# Nanobody mutations against a plasmid maintenance system killer protein

The target is a bacterial plasmid maintenance system killer protein.

Target sequence: MIQSFADQTAADLFRERNTRAARRIPRDIWRVAQRKLKALDVAARLEDLAIPAGNRLEALKGVQGGRFSIRVNDRYRVTFRWELEHAYEVSVEDYR

Starting nanobody, numbered sequentially along the chain: QWQLVESGGGLVQAGGSLRLSCTASGRTFSNSLMGWYRQTAGNEREWVAFILGNFSTGYADSVKGRFTISRDNAKNTVYLQMNSLKPEDTAVYYCARISSFTNGRPIADYWGQGTPVTVSS

The two are predicted to dock like this:
Amino acid sequence: MIQSFADQTAADLFRERNTRAARRIPRDIWRVAQRKLKALDVAARLEDLAIPAGNRLEALKGVQGGRFSIRVNDRYRVTFRWELEHAYEVSVEDYR
Amino acid sequence: QWQLVESGGGLVQAGGSLRLSCTASGRTFSNSLMGWYRQTAGNEREWVAFILGNFSTGYADSVKGRFTISRDNAKNTVYLQMNSLKPEDTAVYYCARISSFTNGRPIADYWGQGTPVTVSS
Repeated sequence: MIQSFADQTAADLFRERNTRAARRIPRDIWRVAQRKLKALDVAARLEDLAIPAGNRLEALKGVQGGRFSIRVNDRYRVTFRWELEHAYEVSVEDYR
Repeated sequence: QWQLVESGGGLVQAGGSLRLSCTASGRTFSNSLMGWYRQTAGNEREWVAFILGNFSTGYADSVKGRFTISRDNAKNTVYLQMNSLKPEDTAVYYCARISSFTNGRPIADYWGQGTPVTVSS
């Protein structure tokens, strides 16, 4: 389950709120981003997020080492720290 | 039930290479998170590398650039290619199934028997 967010944008998207923070993410990807955030919230195990394959669950490297991502599209991803049964510091990020 | 069997350990000179194998039996392997740990005398097991079902990987800082984890899901096998070995790499190496993470470190819930690796100077 999601226990915390790294930014207001991810929090507002997850709560389905149309705020200035949420609008930093293009509206045309909101449905997919919200679906990925819900999948993260209901996941009991990290490996549950490897399905469907389109999630492209990934262990991040470098300064984000110790975090994971699931894909929203070619430009955006949901990133998080996974601890036991929960996701922390959840963000919706531009790849670049 | 999972059973994990390691092989490929042995004695090697510093600068040398070894390839460890770990074969799983029982449940389907293809989506499981797998890893390698090692243990030196008098210390706790430390993680070395992990691999996700979709082949994404992570490494401990002490082995980055020298060790490579891989998997062959058709053979239910995980490998650890260890290059540029140092005496500090001397340990018993364990294959494990990873169930979760804490503080960015993988947590295992099933272990193999271990395969000893000795790197001589």

All structures and effects on binding come from computer modelling and scoring of the interface, not from measurement.

Step 1. What does S32H/G58W, in CDR1 and CDR2, do to the starting nanobody? The pair is predicted to be damaging, so the start remains the working design. Binder S32 only grazes target E47, and binder G58 only grazes target K61. With both enlarged, the nanobody cannot be placed reliably. There may be too little room for a ring at one site or both, but the two effects cannot be separated.

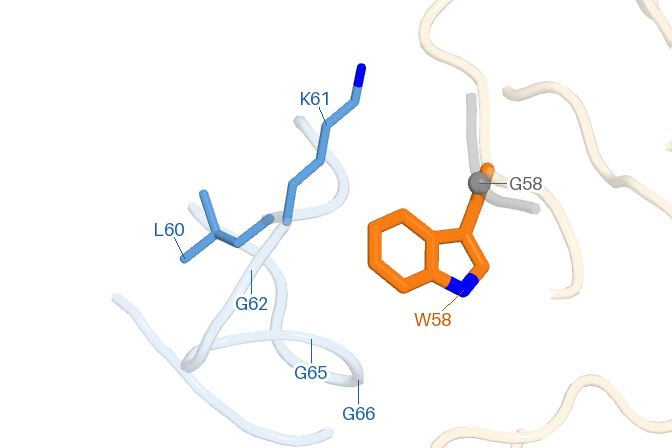
G58W near target K61 and G62, with the old side chain in gray, the new one in orange and target residues in blue. Throughout, dashed lines are the polar contacts of just the one model drawn; only those that persist from model to model count as bonds in the text.

Step 2. How does F50L in CDR2 fare? It gives a poorer predicted binder and is dropped. The ring of binder F50 rests against target A59, whereas the leucine variant has no dependable pose. Leucine is also hydrophobic, so the size or flat face of the ring may be what matters.

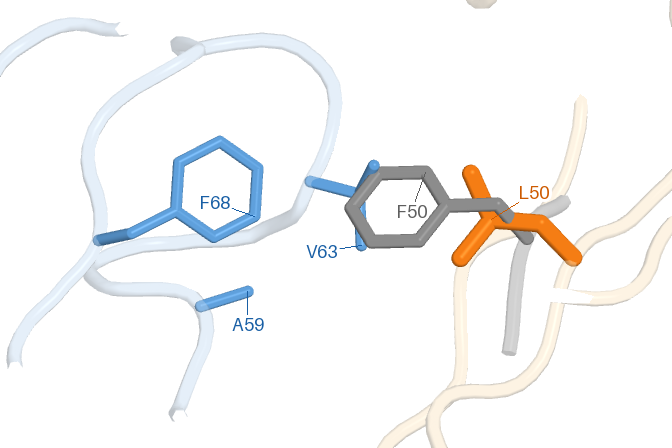
F50L with target A59, V63 and F68.

Step 3. What follows from S56Y in CDR2? It is predicted to impair binding severely, and serine stays. Binder S56 lies against target E58 and hydrogen-bonds to the backbone of target A59. The tyrosine variant's position is uncertain, but a hydroxyl carried on the far end of a ring probably cannot reproduce that close fit.

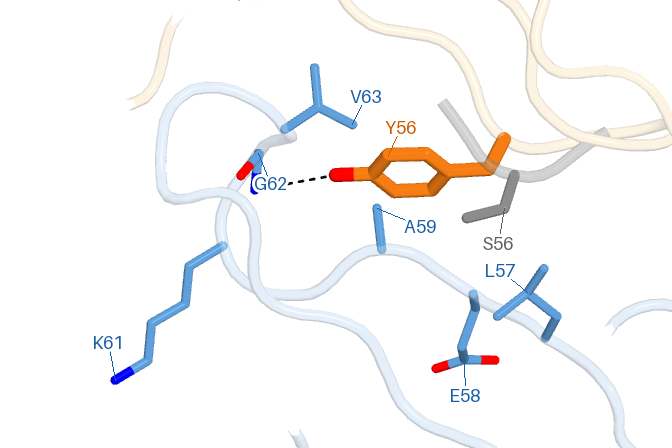
S56Y with target L57, E58, A59 and K61.

Step 4. How does T102R in CDR3 change the prediction? It is predicted to be highly advantageous and enters the working design. Binder T102 hydrogen-bonds to target E83, while R102 lies against target L84. The long arginine side chain offers more packing surface, and its positive charge may suit the neighboring acidic E83, although no salt bridge is seen.

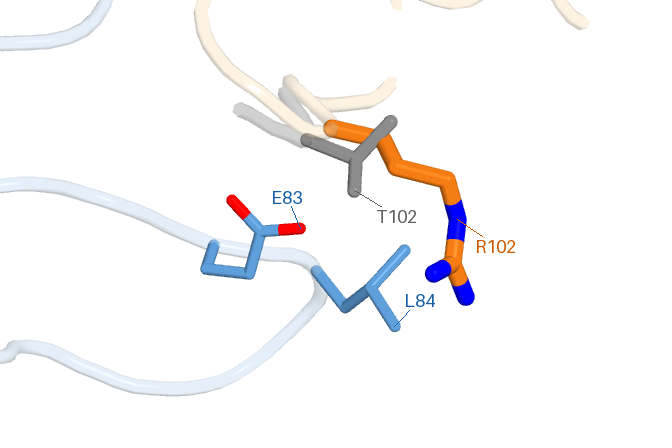
T102R beside target E83 and L84.

Step 5. What comes of L33I in CDR1? It is predicted to improve binding and is carried forward with R102. Both side chains sit against L46 and E47 in a target helix, so the contacts alone do not explain the gain. Isoleucine branches closer to the backbone and may fit the same surface more snugly.

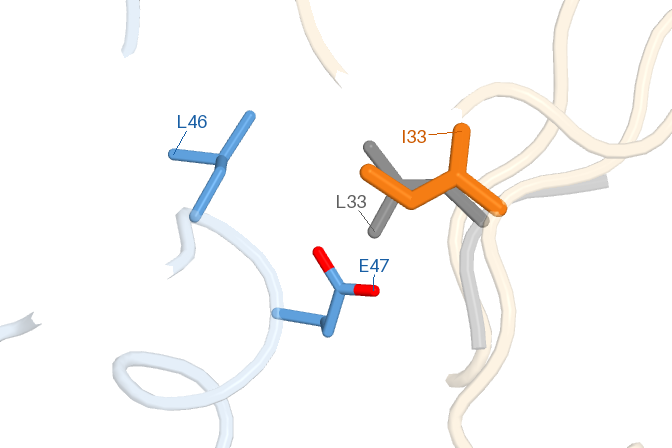
L33I beside target L46 and E47.

Step 6. Where does S56R/R102H, spanning CDR2 and CDR3, stand against the working design? It is far inferior by the score, and neither mutation is kept. In the working design, binder S56 bonds to the backbone of target A59, and binder R102 now packs against both target E83 and L84. The variant has no trustworthy pose. Crowding at 56 and the loss of reach and charge at 102 are both plausible causes.

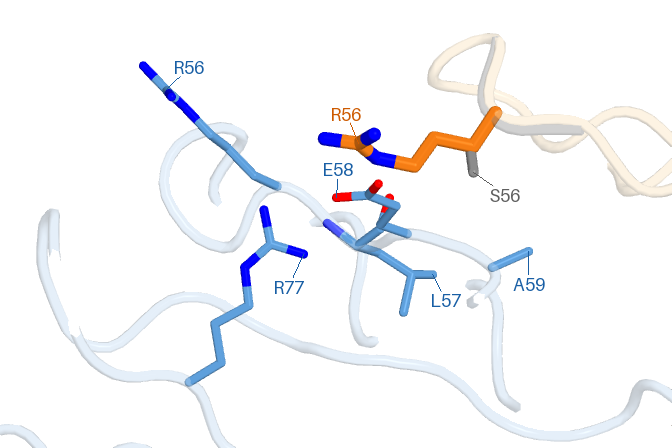
S56R, with the variant laid onto the earlier design's pose, near target R56, E58, A59 and R77.

Step 7. What is the effect of S56H alone? It is predicted to be strongly deleterious and is set aside. The model cannot settle on an arrangement to replace serine's contacts with target E58 and A59. Histidine can form hydrogen bonds too, which suggests that this ability is not enough without serine's compact shape.

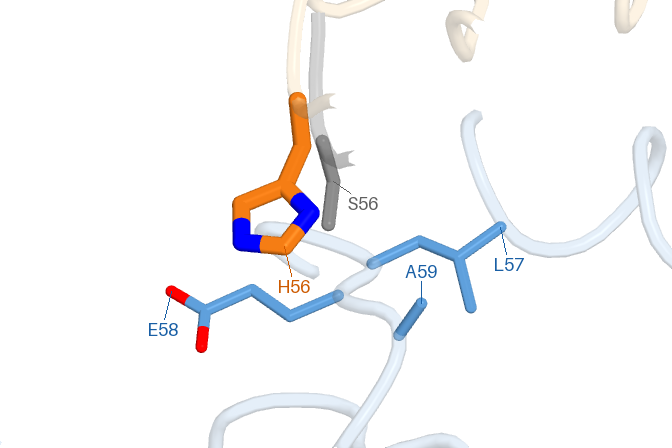
S56H with target L57, E58 and A59.

Step 8. How does G53A in CDR2 turn out? The variant is a poorer predicted binder, so glycine remains. Binder G53 makes no consistent contact with the target, and the added methyl group merely brushes target A50. These contacts do not account for the loss; glycine may allow a loop shape that alanine strains.

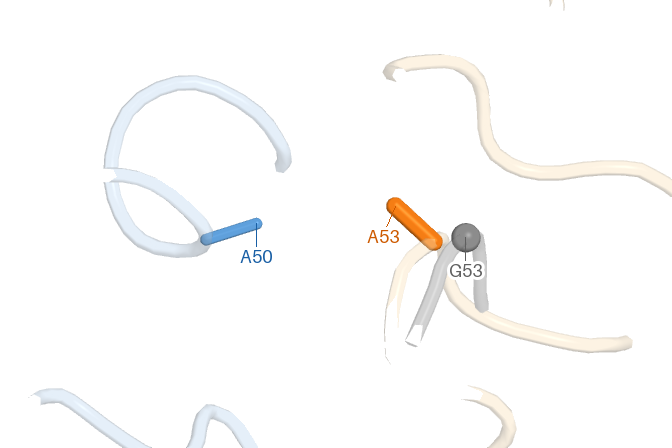
G53A near target A50.

Step 9. What happens with S56F/F101W? The combination is predicted to be very damaging and is discarded. It replaces the serine that bonds to target A59, along with CDR3 residue F101, which packs against target L46 and F68 and shares a backbone hydrogen bond with target L84. No reliable complex emerges. Given steps 3 and 7, a ring at 56 could explain the loss, leaving the effect of tryptophan unknown.

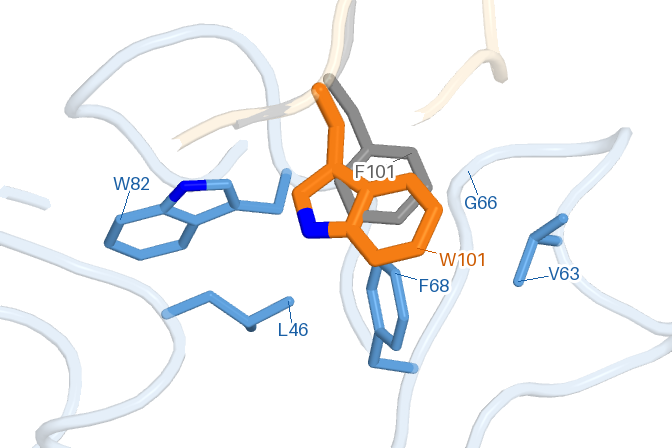
F101W among target L46, F68 and W82.

Step 10. How do the adjacent CDR2 mutations S56D/T57S compare with the working design? Together they make a much poorer predicted binder and are not retained. Binder T57 has only a glancing contact with target A59 at this stage, while binder S56 hydrogen-bonds to that residue's backbone. The variant's placement is unresolved. An acid beside target E58 is a likely problem, but this pair cannot establish that.

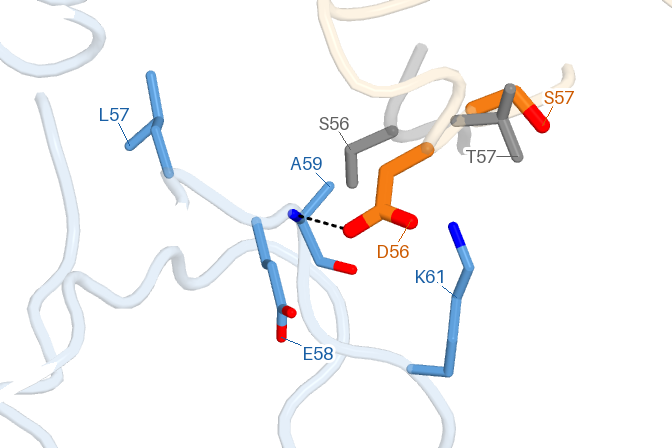
S56D/T57S with target L57, E58, A59 and K61.

Step 11. What does F101M do in CDR3? It is predicted to impair binding, and phenylalanine stays. Methionine preserves the backbone bond to target L84 and the packing against target F68, but trades target L46 for W82. Binder R97 also comes close to the similarly charged target R45. A flexible chain may fill this hydrophobic patch less well than a ring, and repulsion could add to the cost.

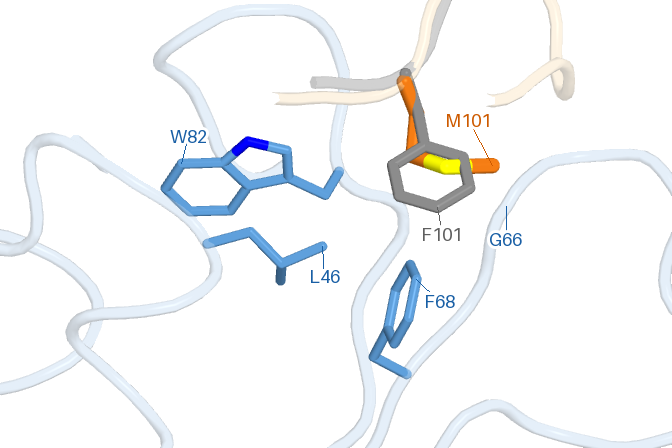
F101M among target L46, G66, F68 and W82.

Step 12. How does S56D perform by itself? By the score it is far inferior, and the working design is unchanged. Aspartate keeps the packing against target E58 and the bond to the backbone of target A59, but puts a negative charge next to that of E58. Elsewhere, binder N31 settles against target I51 and binder R97 approaches target R45. Repulsion probably outweighs the preserved contacts, and S56D alone could account for step 10.

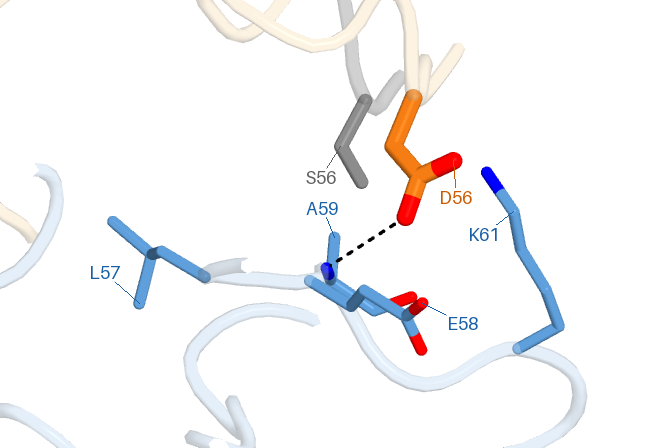
S56D beside target E58 and A59, with L57 and K61 also drawn.

Step 13. What is the result of N31R/T57S, in CDR1 and CDR2? The pair is predicted to be beneficial, and both mutations join the working design. Binder N31 only skims target E47 and I51, whereas R31 packs against I51, plausibly through its long hydrocarbon stem. Binder S57 makes a backbone hydrogen bond to target K61, which T57 makes in the starting design but not just before this step. Either mutation, or both, could supply the gain.

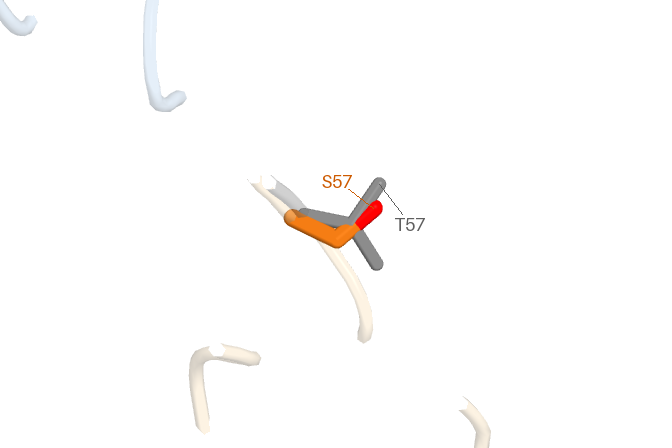
T57S, with no target residue near enough to be drawn.

Step 14. How does the prediction respond to I107T in CDR3? The mutation is predicted to be deleterious and is left out. Binder I107 lightly touches target L84, while threonine has no lasting target contact. The hydrogen bond from binder S100 to target W82 also disappears, so isoleucine may help by holding CDR3 in shape.

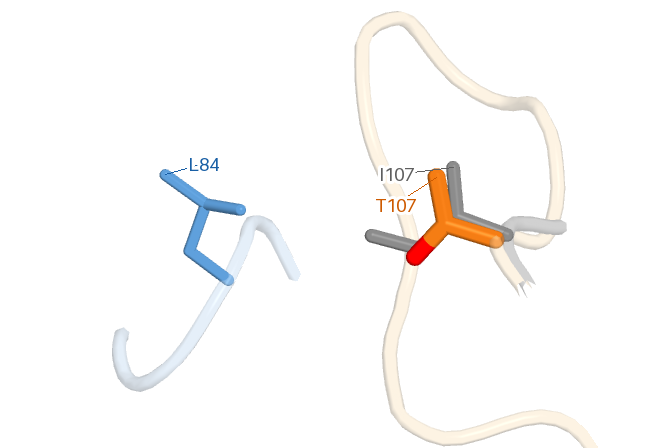
I107T near target L84.

Step 15. What does S100A in CDR3 bring? It is predicted to impair binding greatly, so serine is retained. Binder S100 hydrogen-bonds to target W82 and the backbone of target L84, and also packs against L84. Alanine keeps only a faint touch on L84, and the bond between binder S57 and target K61 is lost as well. The serine hydroxyl appears to anchor CDR3 and may help seat the whole nanobody.

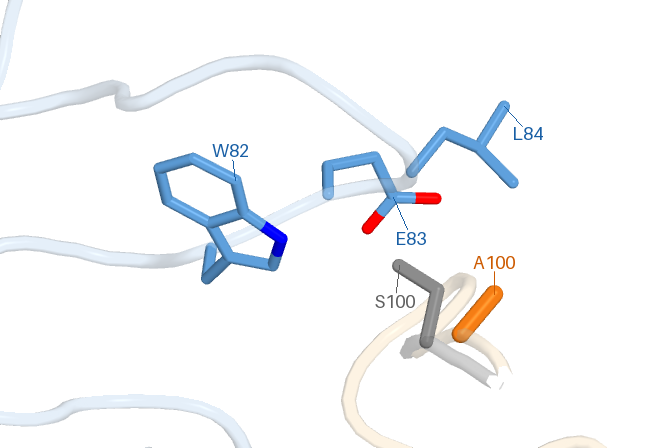
S100A with target W82, E83 and L84.

Step 16. Where does L52W in CDR2 rank? It yields a far poorer predicted binder and is not adopted. Binder L52 makes a hydrophobic contact with target L57, while the tryptophan variant cannot be positioned with confidence. The indole ring is probably too large for the space against this target loop.

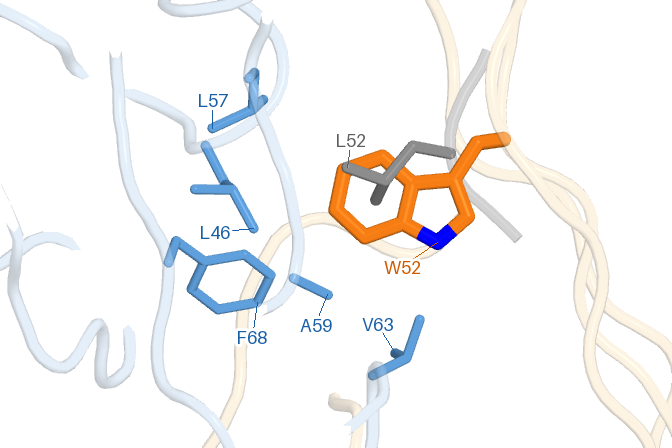
L52W with target L46, L57, A59 and F68.

Step 17. What about R31V/G104S, in CDR1 and CDR3? This variant is inferior by the score, so R31 and G104 stay. Valine gives up arginine's packing against target I51 and only grazes target E47, which also loses its packing with binder I33. Binder G104 lightly touches target G65, G66 and E83, whereas serine bonds to the backbone of G65, and binder F101 gains contact with G66. The CDR1 losses may outweigh the CDR3 gains, though neither mutation is tested alone.

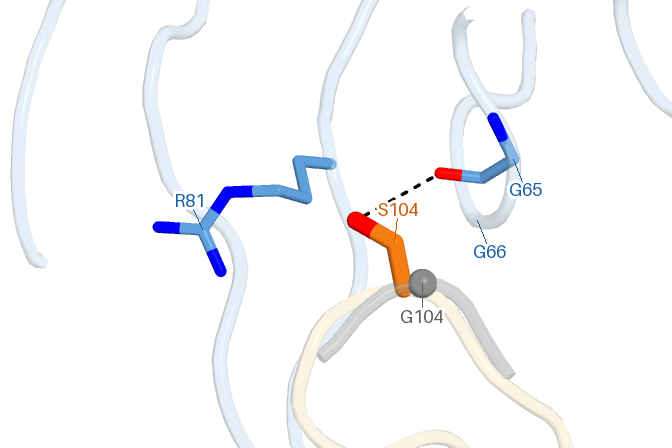
G104S near target G65, G66 and R81.

Step 18. How does S56D behave now that R31 and S57 are present? It is predicted to be severely damaging, and the working design keeps S56. Serine still contacts target E58 and the backbone of target A59, while this aspartate variant has no reliable pose. The charge conflict seen in step 12 remains a reasonable explanation.

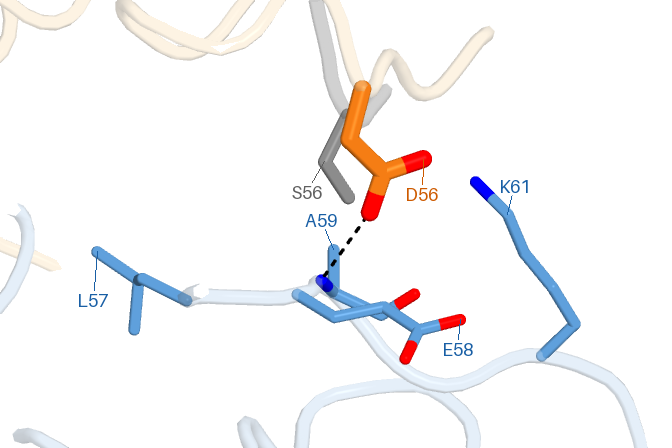
S56D with target L57, E58, A59 and K61.

The best design overall carries N31R/L33I/T57S/T102R. It is a far better predicted binder than the start, and its interface is modelled with confidence.

Final sequence: QWQLVESGGGLVQAGGSLRLSCTASGRTFSRSIMGWYRQTAGNEREWVAFILGNFSSGYADSVKGRFTISRDNAKNTVYLQMNSLKPEDTAVYYCARISSFRNGRPIADYWGQGTPVTVSS

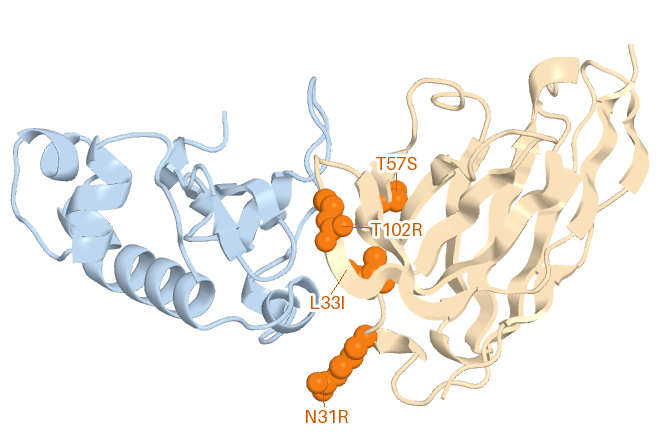
The whole final complex, with the target in pale blue, the binder in pale orange and the side chains that differ from the start as orange spheres.

Against this target, the predictions favor small hydrogen-bonding side chains next to the target backbone, surrounded by hydrophobic packing. In CDR2, they favor serine at binder position 56, against target E58 and A59, with phenylalanine at 50 for target A59 and F68 and leucine at 52 for target L57. Binder N54 and the backbone of S57 add hydrogen bonds to the same target loop.

In CDR3, the preferred residues are serine at 100 for its bonds to target W82 and L84, phenylalanine at 101 against target L46 and F68, and arginine at 102 along target E83 and L84. In CDR1, isoleucine at 33 suits the target helix at L46 and E47. Arginine at 31 reaches target I51, though its predicted benefit is seen only together with T57S.

The predictions argue most strongly against bulk or negative charge at binder position 56, tryptophan at 52 and removal of the hydroxyl at 100. They also favor keeping binder G53 and I107, which may support the loops despite making little or no contact with the target.